User: What is the target, and where does the binder sit?

Expert: It is a bacterial DNA cytosine methyltransferase. The site combines loops and short helices, with aromatic and basic side chains. All structures and outcomes here come from calculation, not laboratory measurement.

User: The target sequence is: MNMHDLNPSDRAVLREPEAAVRDRAGLRVLVACEFSGVVRGAFRARGHDAWSCDILPAEDGSPFHFHGSIRDVPMAGWDLMIAHPPCTYLTNAGARWWPKRQQEQADALEFVRWLMALPIPRIALENPPGRIGSQIRKADQYVHPWQFGHMETKTTGLWLKRLPKLVPTNDVRSEMMKLTLAERSRVHWMPPGPNRWKERSRTFQGIADAMAHQWGQTASGCSNTARSDDQSKVDDQEPTAGSSHG

The starting design, a 94-residue minibinder, is: EDGLYGDLSDEEQKEFMEIEFMNLFDDFDEYEEENDDDDDDFEEILDKYAKEAYEFFRDEFKKNFGDLDKVKKVFDKFVKDYKKEIKKYKKKKK

A model of the two together, with the target as the first chain:
């Protein structure tokens, strides 16, 4: 949904001054390219002002969703963005048509670069291993669903700006390895059907909960001078911002 | 020597290869429909698809993993396992 389709109260939320955001108890979180609401829900359950944005309508019917292009969302006032750009042209899926799709691949990479460069203090971009790594830069972390209680082998990459790596919360790898390859790769082995792409696009709940818990605890302004591994400083602290982009 | 994923363990690299291969086979259903005739066995269609996909992405596999002999071993095993799973699916469908 673009800004012209938002009601006035939704537009006001998008334009709140930075000082007003700092007065809130929780974070203002933008979940880009999400229609399922799994990540948005995890953050809202923990008291954060989280909104999703997707060209598709919210699957859960939530009013905390911008139905439209992320490019139309004002960027001021967000503490954290978590982005799930479509992987259609960022992996080898559909690859037998690659000679005719080089422009779409370039557009997908440009979109990722744009997301990474947004003026939001903390960013996590999630995508499977693939062309982001080879064409832009290596992921900061690879996470497995079995680190977070899911008996699945669907590894994904995290590209992080001023966020700590996720810490595993429930390692079930030993139990998962008792399953056959097909059983632990269930999402990939789903039969063809109208809902397969939706199921393959869902963030695992355990990962979403870990994001909300671990990244939600780094609320801004809790310490000006002390340092802690669990705590982000005021957003103007920069790790060397010159990390190579490919 | 090591390619893009060279700092990962051998087990992690194998997992990443399997993820890439699974992605390659996402559209096999469409390929099979476009190339199916009454006489073709699905295993023959799959072998043809696997050969074409491997050849098309050979240079990318080398860039990512560094050692094509290693990649080919994992790929061939993946194709064998994939055939087994598709065979189960087609058997249940009938």
């Amino acid at each position: 949904m673009n800004m012209h389709d938002l009601n006035p109260s939704d537009r006001a939320v998008l334009r709140e001054p930075e000082a007003a955001v700092r007065d809130r108890a929780g974070l203002r979180v933008l979940v880009a390219c999400e229609f399922s609401g799994v990540v948005r829900g995890a953050f809202r359950a923990r008291g954060h002002d989280a909104w999703s944005c997707d060209i598709l309508p919210a699957e859960d019917g939530s009013p905390f969703h911008f139905h439209g292009s992320i490019r139309d969302v004002p960027m001021a006032g967000w503490d954290l963005m978590i982005a799930h750009p479509p992987c259609t042209y960022l992996t080898n899926a559909g690859a037998r048509w690659w000679p005719k799709r080089q422009q779409e691949q370039a557009d997908a990479l440009e979109f990722v670069r744009w997301l990474m460069a947004l003026p939001i203090p903390r960013i996590a971009l999630e995508n499977p291993p693939g062309r982001i790594g080879s064409q832009i830069r290596k992921a900061d972390q690879y996470v497995h669903p079995w680190q977070f209680g899911h008996m699945e082998t669907k590894t994904t990459g995290l590209w992080l700006k001023r966020l700590p790596k996720l810490v595993p919360t429930n390692d079930v790898r030993s139990e998962m390895m008792k399953l056959t390859l097909a059983e632990r790769s269930r999402v990939h082995w789903m039969p063809p059907g109208p809902n397969r792409w939706k199921e393959r696009s869902r963030t695992f709940q355990g990962i979403a909960d870990a994001m909300a818990h671990q990244w939600g605890q780094t609320a801004s302004g809790c310490s000006n001078t002390a340092r802690s591994d669990d705590q982000s400083k005021v957003d103007d602290q920069e790790p060397t911002a010159g990390s190579s982009h490919g | 020597e090591d390619g893009l994923y060279g700092d990962l363990s051998d087990e992690e690299q194998k997992e990443f290869m399997e993820i890439e291969f699974m992605n390659l086979f996402d559209d096999f259903d469409e390929y099979e429909e476009e190339n199916d005739d009454d006489d073709d066995d699905f295993e023959e269609i799959l072998d043809k698809y696997a050969k074409e996909a491997y050849e098309f992405f050979r240079d990318e596999f080398k860039k990512n993993f560094g050692d094509l002999d290693k990649v080919k071993k994992v790929f061939d095993k993946f194709v064998k396992d994939y055939k087994k799973e598709i065979k189960k699916y087609k058997k249940k469908k009938k």

What do the binder mutations Y31->I and Y89->K do?

Expert: Predicted binding is far weaker. Y31, in helix 1, rests against target R96, and Y89, in helix 3, against target P191 and P192. The variant has no reliable pose, so neither loss can be singled out. The start remains the working design.

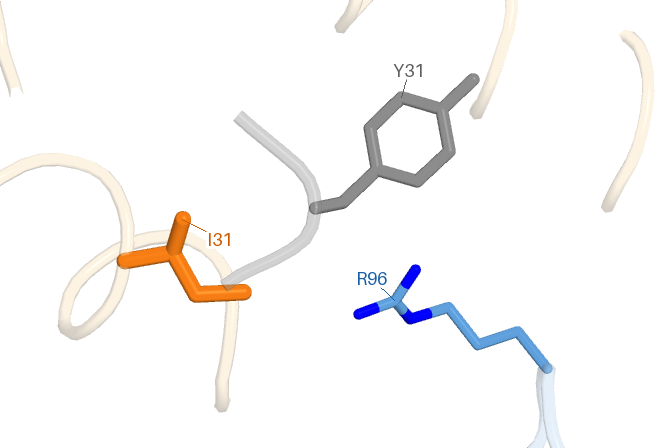
Y31->I overlaid on the earlier pose near target R96, with the old side chain gray, the new orange and target residues blue. Only one of the repeated predictions is pictured each time, with dashes for its possible hydrogen bonds; some don't hold up in repeat predictions, and the text doesn't count them.

User: What about M22->L with N23->Y, in helix 1?

Expert: Together they are expected to enhance affinity. L22 keeps methionine's contacts with target H188 and W189. Y23 retains target T91 and A93 and also reaches P128 and H188, suggesting the ring fills space asparagine leaves empty. Both enter the working design.

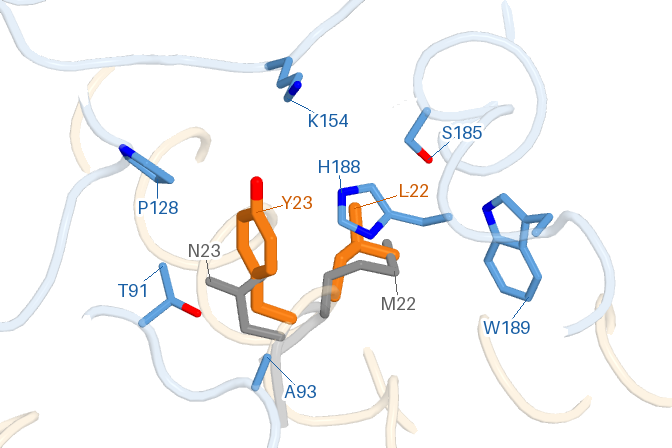
N23->Y and M22->L beside target T91, A93, P128, H188 and W189.

User: And I19->Q with A53->M?

Expert: Predicted binding is stronger, and both carry forward. Q19 keeps isoleucine's contact with target K154, while its amide adds a hydrogen bond to the T155 backbone. In helix 2, A53 has no lasting contact and M53 only grazes target A95 and R96. Glutamine seems the likelier contributor, though it is not isolated.

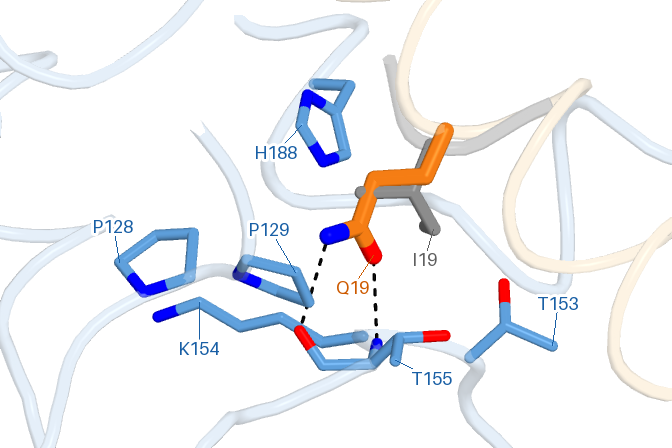
I19->Q beside target T153, K154 and T155.

User: How do Q19->H and Y31->E fare?

Expert: They are inferior by the score and are dropped. H19 still touches target K154 and T155 but lacks the backbone hydrogen bond. E31 trades ring packing on target R96 for a salt bridge. Either change could be responsible.

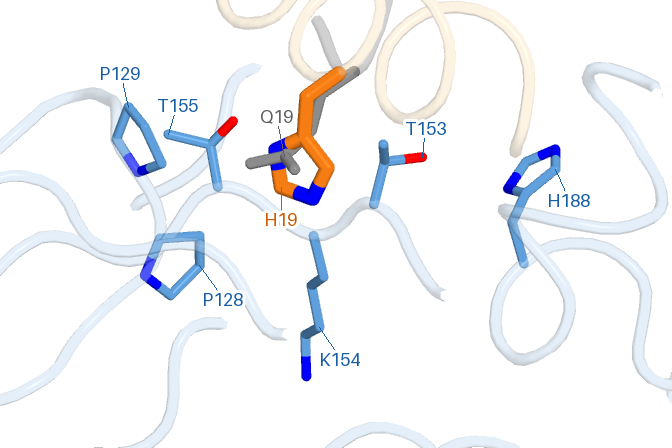
Q19->H beside target K154 and T155.

User: What happens with E18->K and Y23->N?

Expert: The pair is expected to reduce affinity sharply, so E18 and Y23 stay. E18 contacts target L181 and forms a salt bridge with R184; lysine, sharing arginine's charge, finds no stable partner. N23 keeps only target N92 from tyrosine's broad footprint.

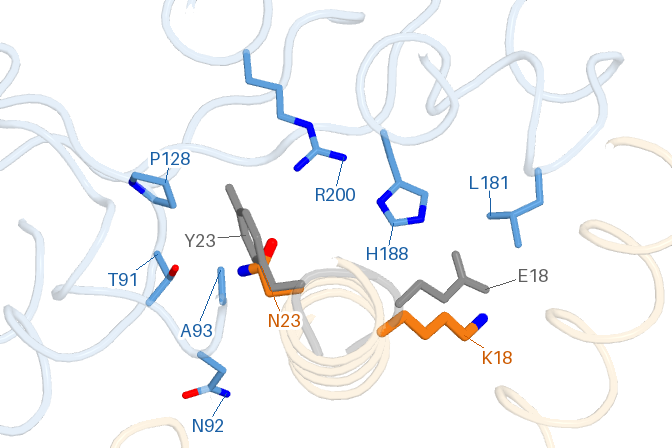
Y23->N and E18->K near target N92, P128, L181 and H188.

User: What does D27->W do, in helix 1?

Expert: Predicted binding is weaker, and aspartate stays. D27 hydrogen-bonds to the backbone of target G94. Tryptophan instead lies against target A93, G94, W97 and W98, while binder Y23 loses target N92 and A93. The bulk may disturb neighboring contacts.

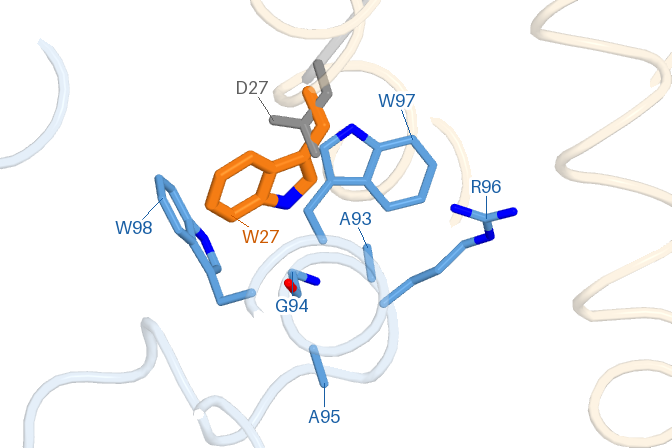
D27->W beside target A93, G94, W97 and W98.

User: And E20->A?

Expert: The score is essentially unchanged, so the working design stands. E20 hydrogen-bonds to target N92, which alanine merely brushes. That bond apparently contributes little overall.

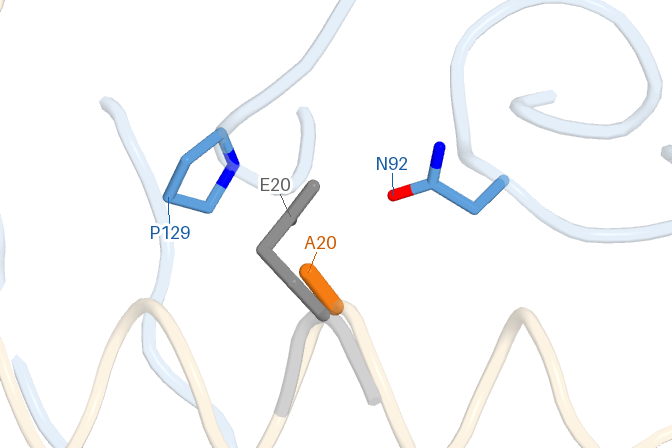
E20->A near target N92 and P129.

User: How about Q19->Y with E30->W?

Expert: This variant is inferior by the score and is set aside. Y19 touches target T153, K154 and T155 without glutamine's backbone hydrogen bond, and position 30 shifts from target W97 to W189. The missing bond echoes H19, but both trials include another mutation.

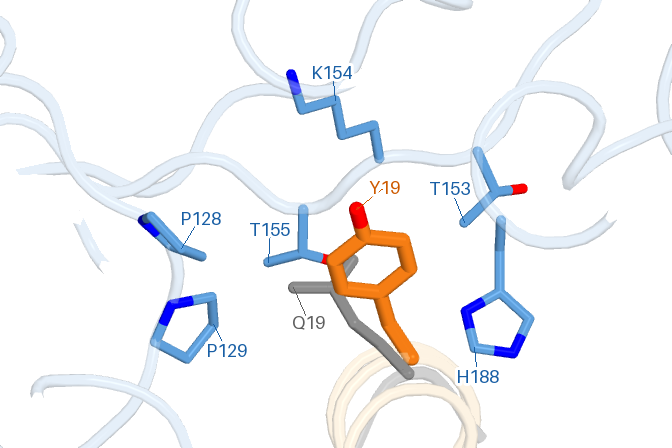
Q19->Y beside target T153, K154 and T155.

User: What comes of L24->A?

Expert: It is expected to enhance affinity and joins the working design. Leucine presses against target N92, whereas alanine hardly reaches it. Elsewhere, binder Y5 gains target P129, and binder E12 hydrogen-bonds to target H144. Less bulk may let helix 1 settle better, though the local contacts alone do not explain the gain.

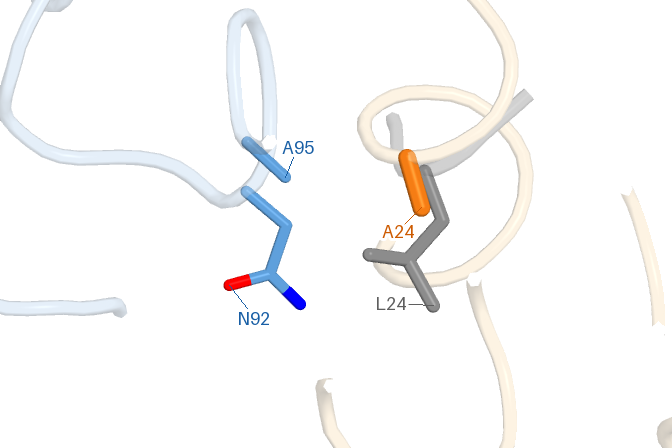
L24->A near target N92 and A95.

User: And F16->Y?

Expert: Predicted binding is about the same, and F16 stays. Both rings sit against target P129 and T155. The hydroxyl adds a hydrogen bond to the target G130 backbone, but binder Y5 loses its bond to the target P129 backbone, perhaps cancelling the benefit.

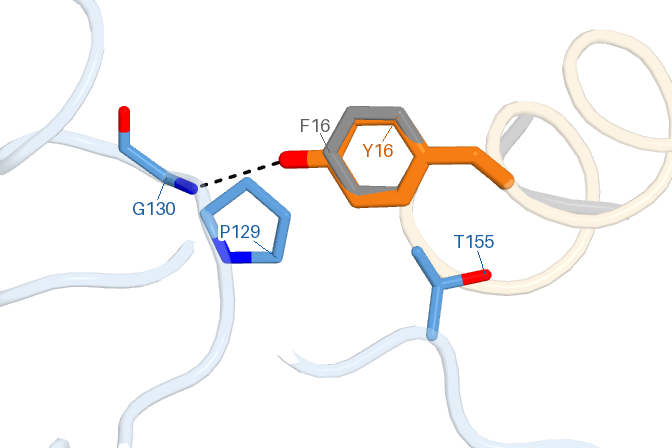
F16->Y beside target P129, G130 and T155.

User: What about E15->D with F57->Q?

Expert: They are expected to reduce affinity and are not kept. E15 hydrogen-bonds to target H144 and W146; the shorter aspartate reaches neither and only skims R173. In helix 2, F57 covers target N92, A95 and W98, while glutamine bonds to N92 but loses W98. Both losses could matter.

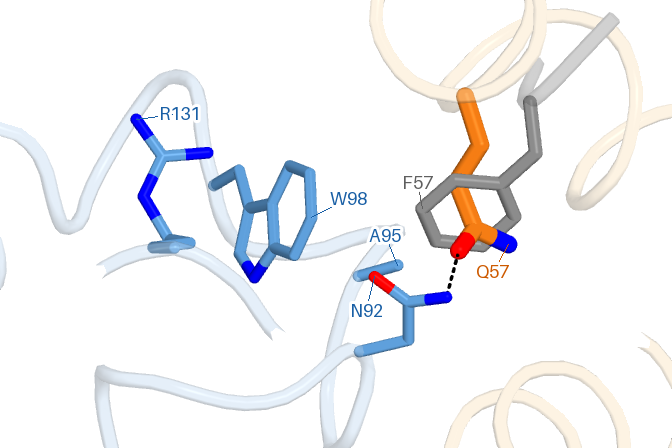
F57->Q near target N92, A95 and W98.

User: What does Y23->R do?

Expert: Predicted binding is weaker, so tyrosine remains. Arginine still contacts target T91, A93, P128 and H188, but loses N92. A flat, uncharged ring probably suits this pocket better than a flexible, charged chain.

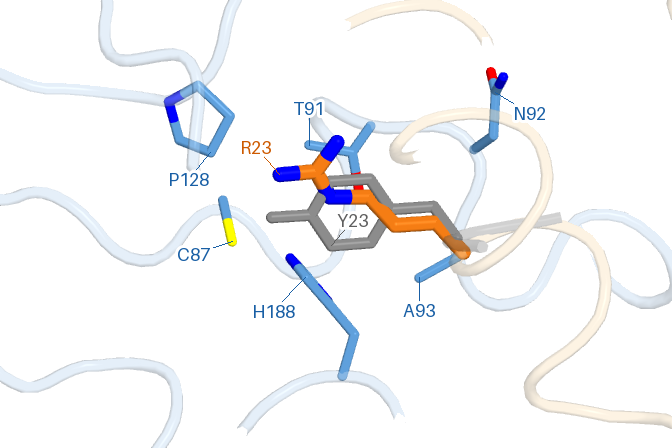
Y23->R among target T91, N92, A93, P128 and H188.

User: And Y23->T with Y82->W?

Expert: The combination is inferior by the score and is discarded. Small T23 retains only target A93. In helix 3, W82 contacts target W189 just as tyrosine does, making the emptied space around position 23 the likelier cause.

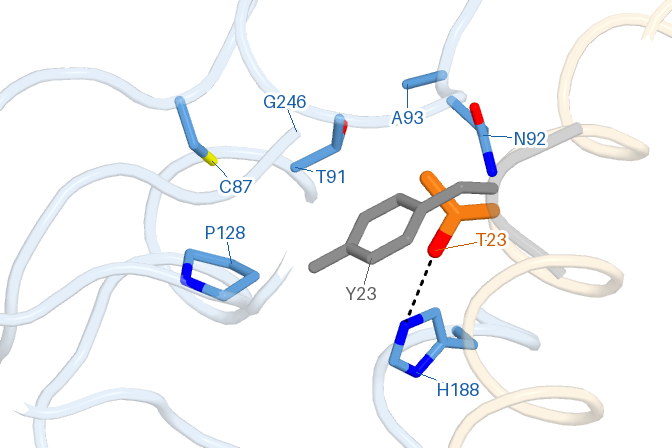
Y23->T near target T91, A93, P128 and H188.

User: How does L22->K fare?

Expert: Expected affinity hardly changes, and leucine stays. Lysine preserves the packing on target H188 and W189 and hydrogen-bonds to the H188 backbone. Its charge lies near target R196 and R200, however, and repulsion may offset that bond.

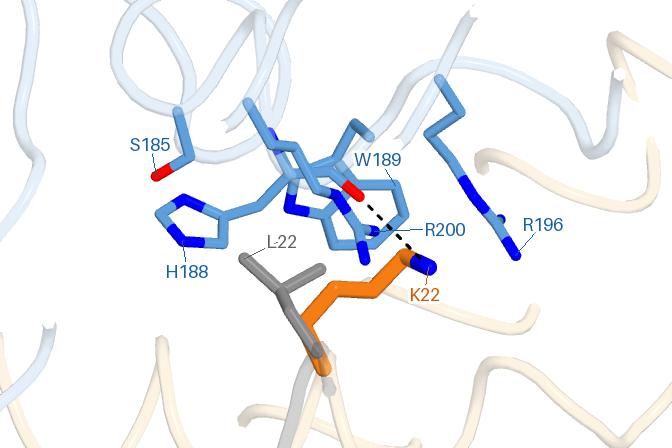
L22->K near target H188, W189, R196 and R200.

User: What about E20->T with F57->N?

Expert: Predicted binding is weaker, leaving the working design as it is. T20 touches target N92 without glutamate's hydrogen bond. N57 loses target A95 and W98, only grazing N92 and A93. Since E20->A is neutral, the lost phenylalanine ring is the more plausible cause.

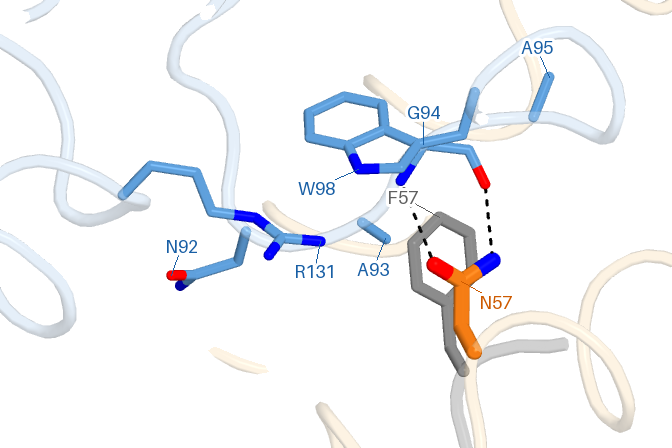
F57->N near target N92, A93, A95 and W98.

User: Which design is best overall?

Expert: The one carrying I19->Q, M22->L, N23->Y, L24->A and A53->M. It is far superior to the start by the score, and its predicted interface is confident.

Its sequence is: EDGLYGDLSDEEQKEFMEQEFLYAFDDFDEYEEENDDDDDDFEEILDKYAKEMYEFFRDEFKKNFGDLDKVKKVFDKFVKDYKKEIKKYKKKKK

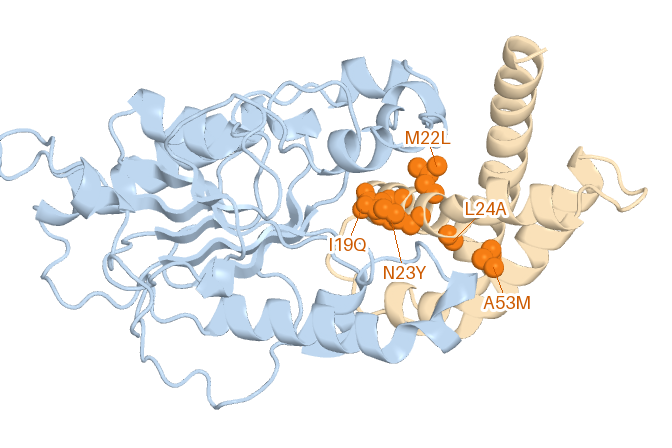
The final complex, target pale blue and binder pale orange, with side chains that differ from the start as orange spheres.

User: What does this target want from a binder?

Expert: The predictions favor an interface carried mainly by helix 1, with tyrosine at 23 between target T91, P128 and H188, small alanine at 24, and aspartate at 27 bonding to the target G94 backbone. Position 22 accepts leucine or lysine against target W189, 16 takes phenylalanine or tyrosine, and 20 tolerates alanine.

Less certainly, because these mutations come in pairs, they favor glutamine at 19 for the target T155 backbone, glutamates at 15 and 18 for target H144 and R184, phenylalanine at 57 against target W98, and keeping the tyrosines at 31 and 89. They argue against small or positively charged residues at 23, tryptophan at 27, and probably a positive charge at 18 or a small polar residue at 57.